# Side-chain swaps in a nanobody against a YfcL family protein

The target is a YfcL family protein from Photobacterium.

Target sequence: MTIQEFEEKLLQLIDDGIDTATDDELFAGGYLRGHISLAAADCESKNELQLSVMKAKVEQSIIDAKSELSPYDYTLVNLMYKNVFTKI

Starting nanobody, numbered sequentially along the chain: QWQLVESGGGLVQAGGSLRLSCTASGFTVPGNMFGWYRQTAGNEREWVAFIFGDGHTWYADSVKGRFTISRDNAKNTVYLQMNSLKPEDTAVYYCAARYPSPDHRYHWGQGTPVTVSS

Co-folded model of the target and the binder:
Amino acid sequence: MTIQEFEEKLLQLIDDGIDTATDDELFAGGYLRGHISLAAADCESKNELQLSVMKAKVEQSIIDAKSELSPYDYTLVNLMYKNVFTKI
Amino acid sequence: QWQLVESGGGLVQAGGSLRLSCTASGFTVPGNMFGWYRQTAGNEREWVAFIFGDGHTWYADSVKGRFTISRDNAKNTVYLQMNSLKPEDTAVYYCAARYPSPDHRYHWGQGTPVTVSS
């Protein structure tokens, strides 16, 4: 599976959940989409094509975003990350 | 300090079109999540469309293909173009914004009523 295919599957999993999502889940999903796409682009630009590397970049970007998120919103984003990445 | 002002609601015949506007003040449209909700009498409000900081959009199934959300960053404004309107689209439409902040809450406009007659 390529970085691009991995990105597409992750984004589709988020989008598939929107019809039943709470308002908090809509926020967390939309926020996480941005982090996934940036991680995929960074992997491709640096020729880092292992999926484990892309996953680590997403995790680190969420950690780096902690200062701009409330503790509540940080928890929502982490739960969405965990929920999405366990299904792939 | 934080304000959302909606406009563009009104009465329209089925099959017609309306364009709703939501102008934000106190924060910017780029980088924030904006959306539209609607509410009919006796029901909970429901989301209709969202646009995210990266420009990606989501639509509820009931409006997909008929409604388009967009933004004009220079005017700090989000739009909802509503085409092929049906009587079941009759509702009060609310602009909503959510941004990363200590509040973690949605911010709401006053609502703009839309009536679609048959």
């Amino acid at each position: 599976m390529t970085i691009q295919e991995f990105e597409e599957k992750l984004l589709q999993l988020i989008d598939d959940g929107i019809d039943t999502a709470t308002d908090d889940e809509l926020f967390a999903g939309g926020y996480l989409r941005g982090h996934i796409s940036l991680a995929a682009a960074d992997c491709e630009s640096k020729n880092e094509l292992q999926l484990s590397v892309m996953k680590a970049k997403v995790e680190q970007s969420i950690i780096d975003a902690k200062s701009e998120l409330s503790p509540y919103d940080y928890t929502l984003v982490n739960l969405m990350y965990k929920n999405v990445f366990t299904k792939i | 300090q934080w304000q959302l002002v909606e406009s563009g609601g009104g009465l329209v015949q089925a099959g017609g079109s309306l364009r709703l506007s939501c102008t934000a003040s106190g924060f910017t449209v780029p980088g924030n999540m904006f959306g539209w909700y609607r509410q009919t009498a006796g029901n909970e409000r429901e989301w209709v469309a969202f646009i995210f900081g990266d420009g990606h959009t989501w639509y509820a199934d009931s409006v997909k293909g008929r409604f388009t959300i967009s933004r004009d960053n220079a005017k700090n404004t989000v739009y909802l173009q509503m085409n092929s309107l049906k009587p079941e689209d009759t509702a009060v439409y609310y602009c909503a914004a959510r941004y990363p902040s200590p509040d973690h809450r949605y911010h709401w406009g006053q609502g703009t009523p839309v009536t679609v007659s048959s």

All structures here are computed models, and the binding outcomes drawn from them are predictions, not measurements.

## CDR2 and neighbouring CDR1

Problem 1. The starting design is the first parent. What does H56Q do in its CDR2 loop?

Solution. With H56Q, predicted affinity falls sharply. The histidine lies against target R33 and forms a hydrogen bond with it, whereas the variant cannot be placed reliably on the target. Glutamine can also form hydrogen bonds, so the shape of the ring may be what it fails to replace.

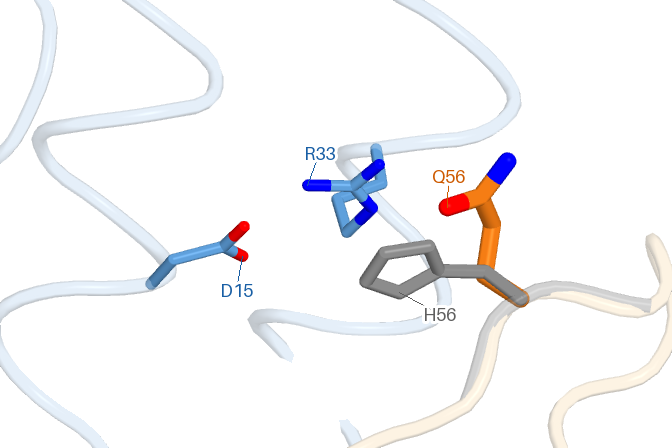
H56Q near target D15 and R33, with the variant laid onto the parent's pose, the old side chain gray, the new one orange and target residues blue. The close-ups each come from a single predicted structure, whose polar contacts are dashed; only those that persist from model to model count as bonds in the text.

Problem 2. What happens when G53F puts an aromatic side chain on a CDR2 glycine?

Solution. G53F outperforms the parent in silico. Glycine has no consistent contact, while phenylalanine reaches target Y31, G34, H35 and L38. Covering this helical surface, where G34 leaves room for a ring, probably outweighs the accompanying loss of the hydrogen bond from binder H56 to target R33. The G53F design becomes the parent.

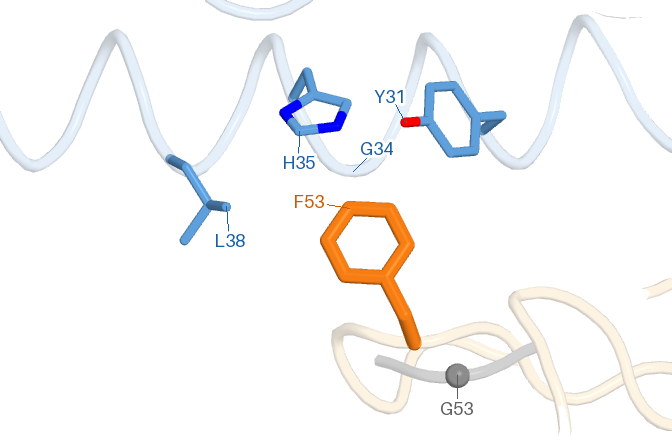
G53F beside target Y31, G34, H35 and L38.

Problem 3. How does F50Q, which trades a CDR2 ring for an amide, compare with the parent?

Solution. F50Q underperforms by a wide margin in silico. Both side chains touch target L26, so the difference seems to lie in the kind of contact: a polar amide is a poorer partner for leucine than a hydrophobic ring is.

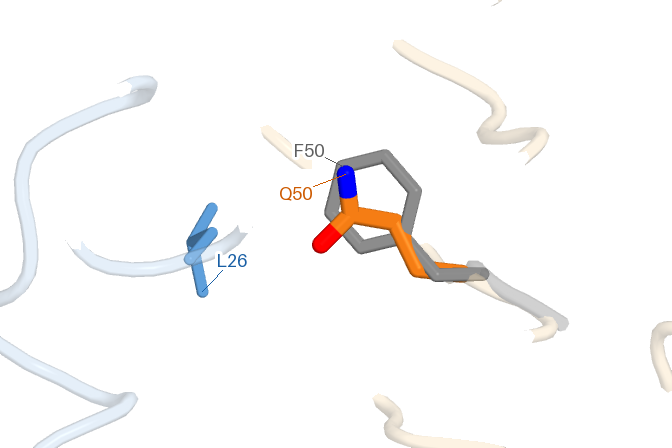
F50Q next to target L26.

Problem 4. What does F50R do at the same position?

Solution. F50R lowers predicted affinity steeply. The parent's ring rests on target L26, but the arginine variant has no dependable binding pose. Together with F50Q, this suggests that the site needs a nonpolar side chain.

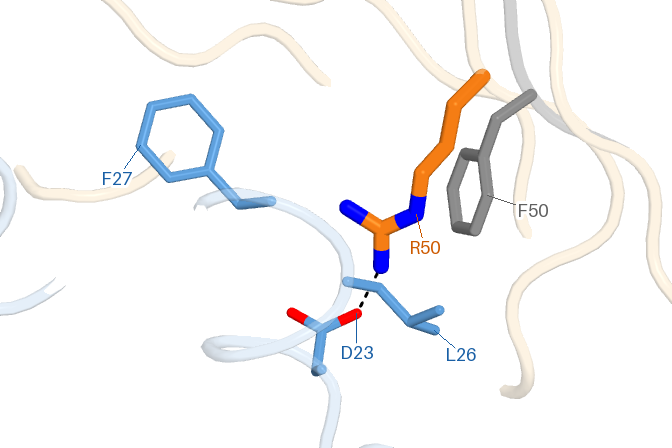
F50R with target D23, L26 and F27.

Problem 5. In CDR1, M33I exchanges one hydrophobic residue for another. What follows?

Solution. Predicted affinity for M33I falls far below the parent's. Isoleucine keeps methionine's contact with target F27, but binder N32 loses target Y31 and binder F53 loses target L38. A side chain that branches near the backbone may disturb neighbours that flexible methionine accommodates.

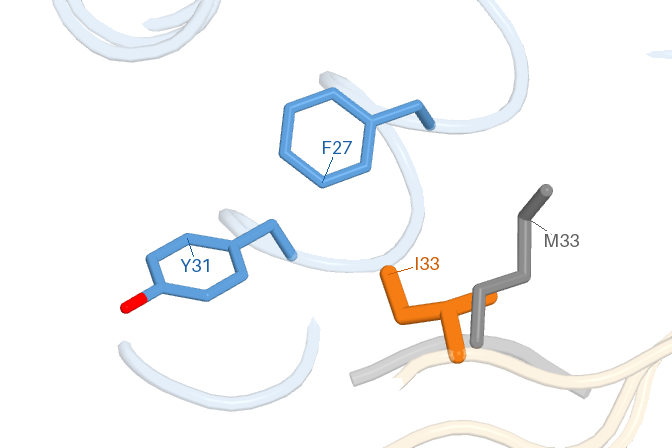
M33I near target F27 and Y31.

Problem 6. F52Y adds a hydroxyl to a CDR2 ring. How does the design fare?

Solution. F52Y underperforms heavily in silico. Phenylalanine sits against target G30, and with tyrosine no convincing complex emerges. Glycine lets a ring come very close to the helix backbone, perhaps leaving neither space nor a partner for a hydroxyl.

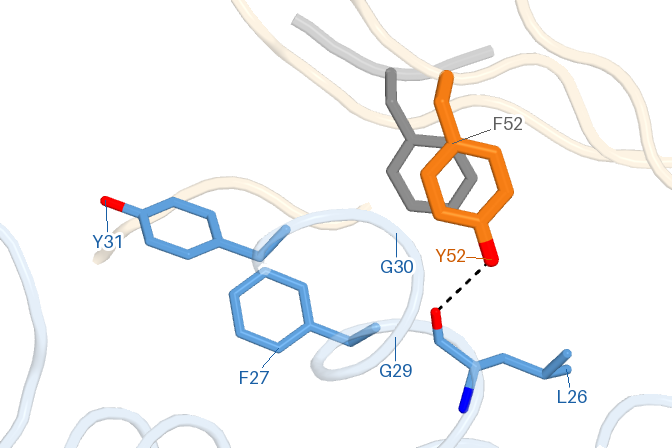
F52Y among target L26, F27, G29, G30 and Y31.

## Loop residues around the central patch

Problem 7. What is the effect of P100V in CDR3?

Solution. Predicted affinity falls with P100V. Valine meets target E68 and L69 just as proline does, and binder H56 even regains its hydrogen bond to target R33. The contacts do not explain the decline, though proline may help hold the loop in shape.

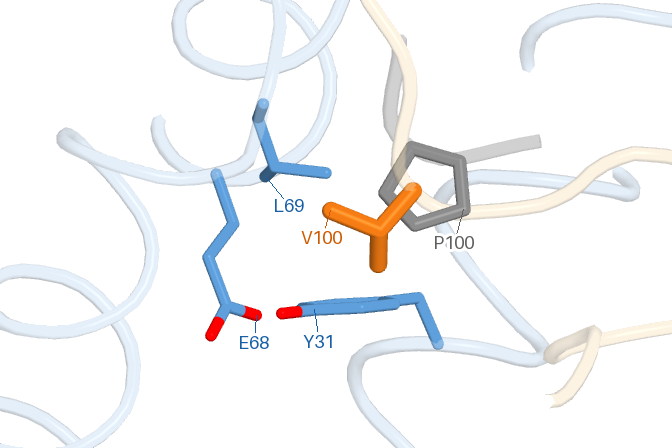
P100V with target Y31, E68 and L69.

Problem 8. D54T removes a negative charge beside binder F53. How does it compare?

Solution. D54T underperforms the parent in silico. Aspartate lies against target G34, whereas threonine meets target L38, and binder N32 loses touch with target Y31. The branched side chain may shift how the loops sit on the helix.

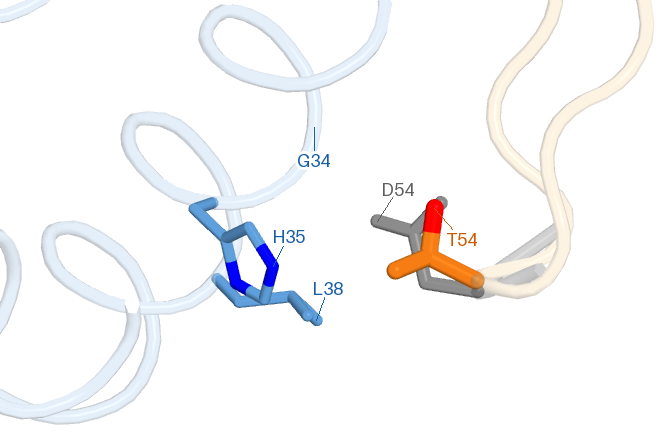
D54T near target G34, H35 and L38, with the parent laid onto the new pose.

Problem 9. What comes of making a CDR1 side chain hydrophobic with N32L?

Solution. N32L leaves predicted affinity about level. Asparagine touches target Y31, and leucine touches target F27 instead, apparently an even trade of aromatic partners. The parent keeps N32.

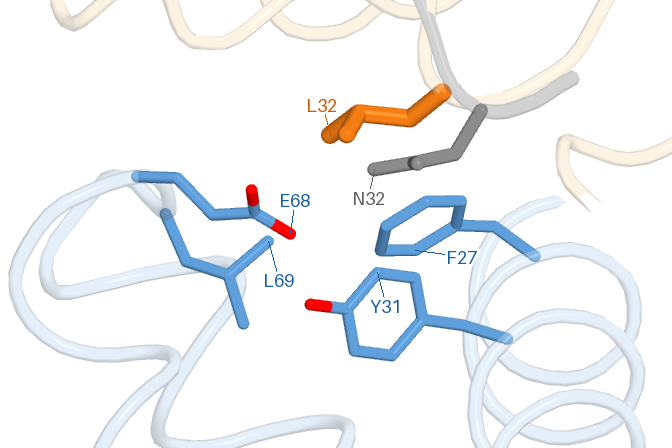
N32L with target F27, Y31, E68 and L69.

Problem 10. How does the design respond to Y106M in CDR3?

Solution. Y106M roughly matches the parent in silico and is not carried forward. Tyrosine leans on target D23 and forms a hydrogen bond to its backbone, while methionine only grazes that residue. The bond therefore seems dispensable, at least with a sizeable nonpolar replacement.

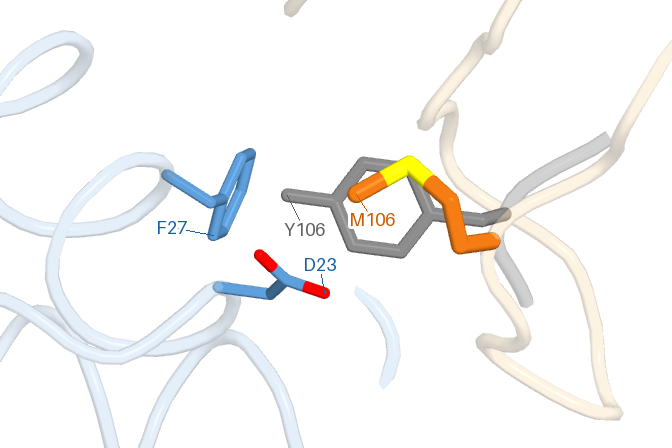
Y106M beside target D23 and F27.

## Facing the target's charged residues

Problem 11. H56S puts a small polar residue opposite target R33. What results?

Solution. H56S brings a large fall in predicted affinity. In this parent, histidine contacts target G30 and R33 without the hydrogen bond, and the serine variant cannot be positioned with confidence. As with H56Q, the likely loss is the fit of the flat ring.

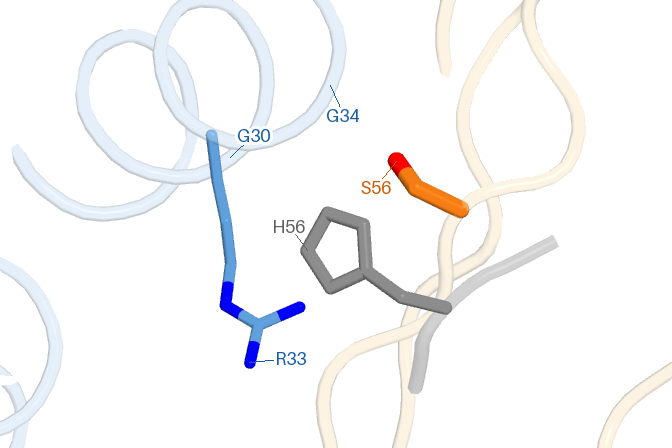
H56S near target G30, R33 and G34.

Problem 12. R98K changes the shape of a positive side chain in CDR3. How does it perform?

Solution. R98K underperforms in silico. Arginine forms salt bridges with target D24 and D73 while lying against target F27. Lysine retains F27 and D73 but gives up D24, probably because its compact amine cannot span the aspartates as arginine's broad guanidinium group does.

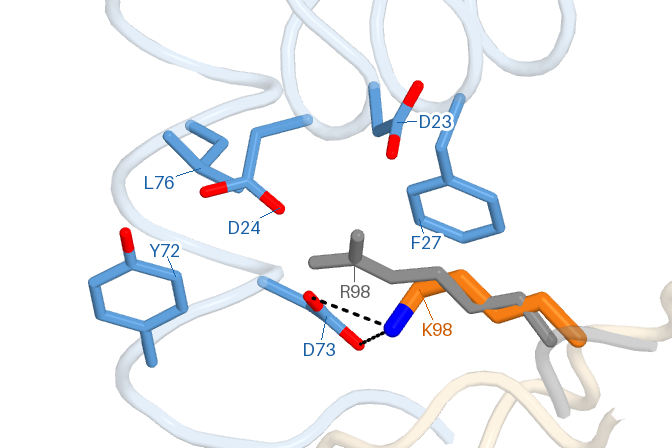
R98K among target D23, D24, F27, Y72, D73 and L76.

Problem 13. What happens when Y99R adds a positive charge at the next binder position?

Solution. Y99R lowers predicted affinity. Tyrosine has no lasting target contact, arginine merely brushes target D73, and binder N32 parts from target Y31. The new charge gains no salt bridge, and the tyrosine may have been supporting the binder's own loops.

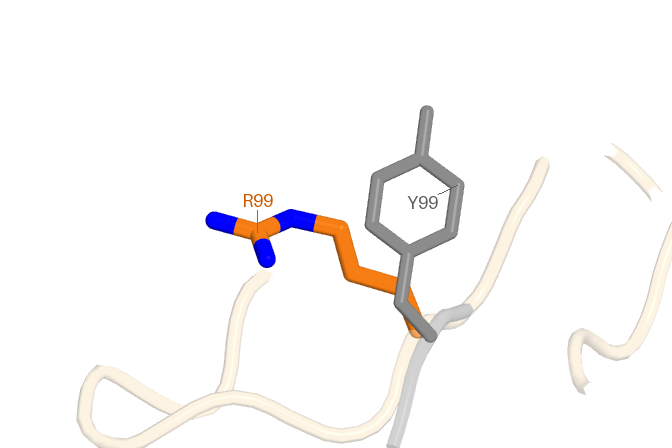
Y99R, with no target residue close enough to be drawn.

## CDR2 and CDR1 along the target's helices

Problem 14. W58Y substitutes one aromatic residue for another in CDR2. What is the outcome?

Solution. W58Y greatly underperforms the parent in silico. Tryptophan nestles among target I14, I18, L26, G29, G30 and R33 and donates a hydrogen bond to target D15. The variant yields no trustworthy pose, suggesting that tyrosine cannot reproduce the indole's breadth and bonding geometry.

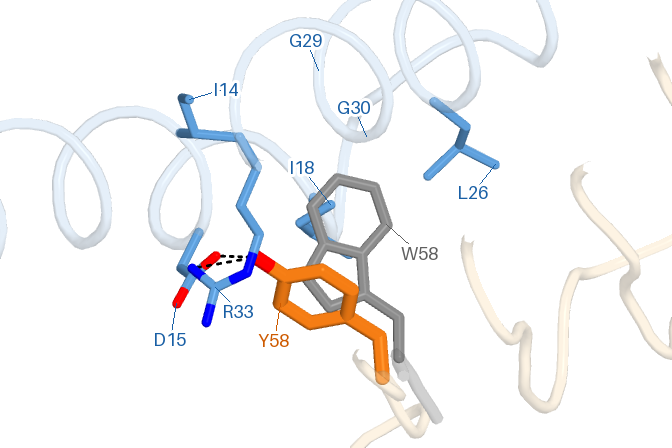
W58Y among target I14, D15, I18, L26, G29, G30 and R33.

Problem 15. What does N32F do by bringing a ring into CDR1?

Solution. With N32F, predicted affinity falls. Asparagine touches only target Y31, whereas phenylalanine also reaches target F27, E68 and L69, so the contacts alone do not account for the result. Since leucine is tolerated here, the larger, stiffer ring may crowd the site.

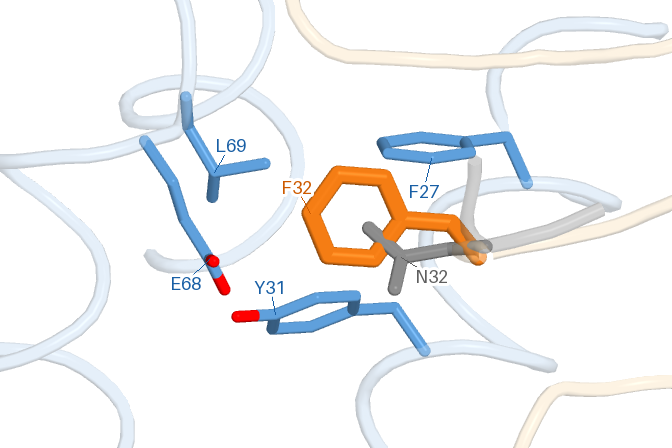
N32F with target F27, Y31, E68 and L69.

Problem 16. How does W58Q, which offers a flexible hydrogen-bond donor, compare with the parent?

Solution. Predicted affinity drops steeply with W58Q. The variant's placement is too uncertain to assign contacts. Glutamine could in principle bond to target D15, but it lacks the surface that tryptophan lays over target I14, I18 and L26. Both swaps here point to a need for the whole indole.

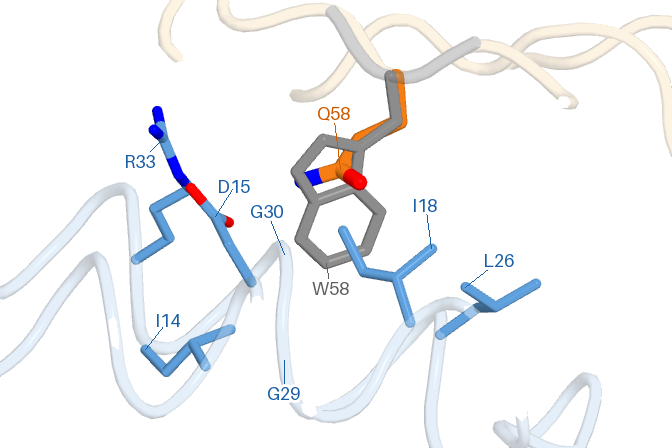
W58Q with target I14, D15, I18, L26, G29, G30 and R33.

## Across the three CDR loops

Problem 17. P30S replaces a proline in CDR1. What does it do?

Solution. Predicted affinity rises with P30S. Neither residue holds a steady contact with the target, and binder N32 loses its contact with target Y31, so these changes offer no direct explanation. Removing proline's backbone constraint may let the loop settle more favorably. P30S joins G53F in the new parent.

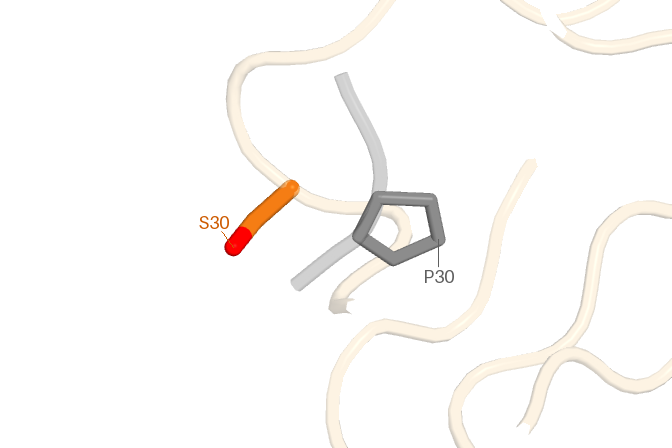
P30S, with the parent laid onto the new pose and no target residue near enough to be drawn.

Problem 18. What follows when F52D places an acidic side chain in CDR2?

Solution. F52D underperforms severely in silico. Phenylalanine covers target G30, while the aspartate variant finds no reliable pose. Burying a charge against the helix would probably be costly, and with F52Y this argues for a closely fitting, nonpolar ring.

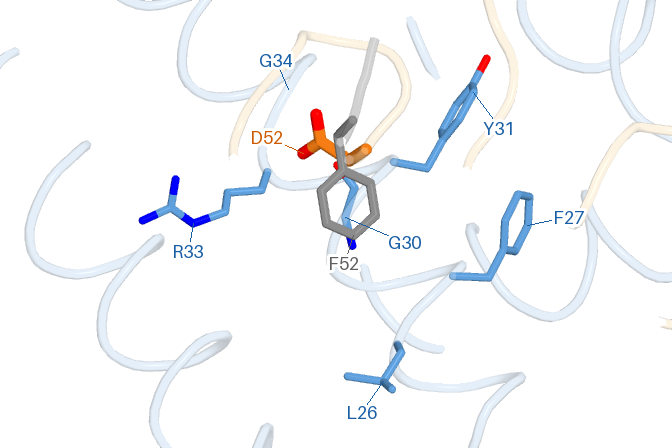
F52D near target L26, F27, G30, Y31, R33 and G34.

Problem 19. How does Y106N, with its short amide, fare in CDR3?

Solution. Y106N makes predicted affinity fall. Asparagine loses tyrosine's hydrogen bond to the backbone of target D23 and scarcely reaches that residue. Methionine gives up the same bond without evident cost, so bulk or nonpolar surface is the likelier requirement.

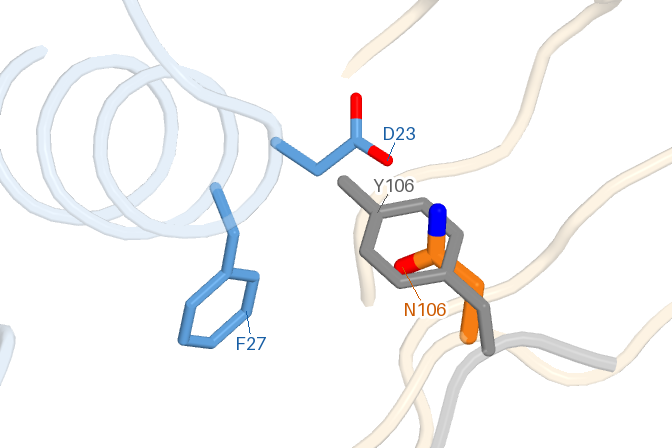
Y106N beside target D23 and F27.

## The whole interface

The best design carries P30S and G53F. It far outperforms the start in silico, although its modelled interface is only moderately confident.

Final sequence: QWQLVESGGGLVQAGGSLRLSCTASGFTVSGNMFGWYRQTAGNEREWVAFIFFDGHTWYADSVKGRFTISRDNAKNTVYLQMNSLKPEDTAVYYCAARYPSPDHRYHWGQGTPVTVSS

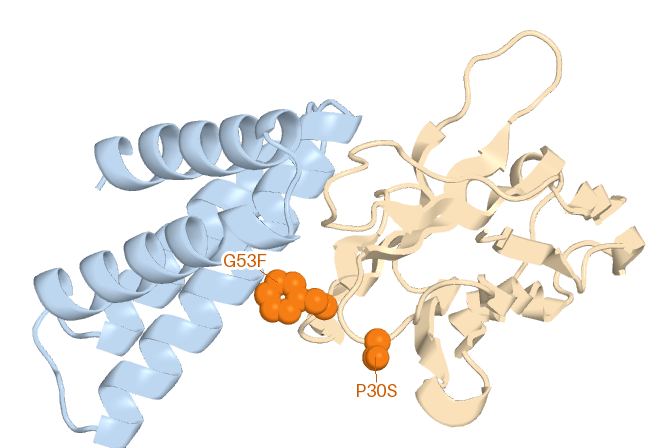
The final complex, with the target pale blue, the binder pale orange and the side chains changed by P30S and G53F as orange spheres.

The predictions favor a binder that lays closely fitting rings along the target's helices. Binder W58 covers the patch around target I14, I18 and L26 and bonds to target D15. Binder F50 meets target L26, F52 covers target G30, H56 lies against target R33, and F53 extends the interface toward target G34 and L38. Flexible M33 in the binder suits target F27. Framework residues Y37 and W47 also contact the target, but no trial tests them.

In CDR3, the predictions favor arginine at 98 to bridge target D24 and D73, tyrosine at 99, proline at 100, and a sizeable residue such as tyrosine or methionine at 106. In CDR1, they favor serine over proline at 30 and accept asparagine or leucine at 32.

The swaps to avoid, by these predictions, are polar or charged replacements at binder positions 50 and 52, smaller side chains at 56 and 58, isoleucine at 33, threonine at 54 and phenylalanine at 32. Even a close chemical relative can sharply lower predicted affinity on this surface, and reaching more target residues does not by itself raise it.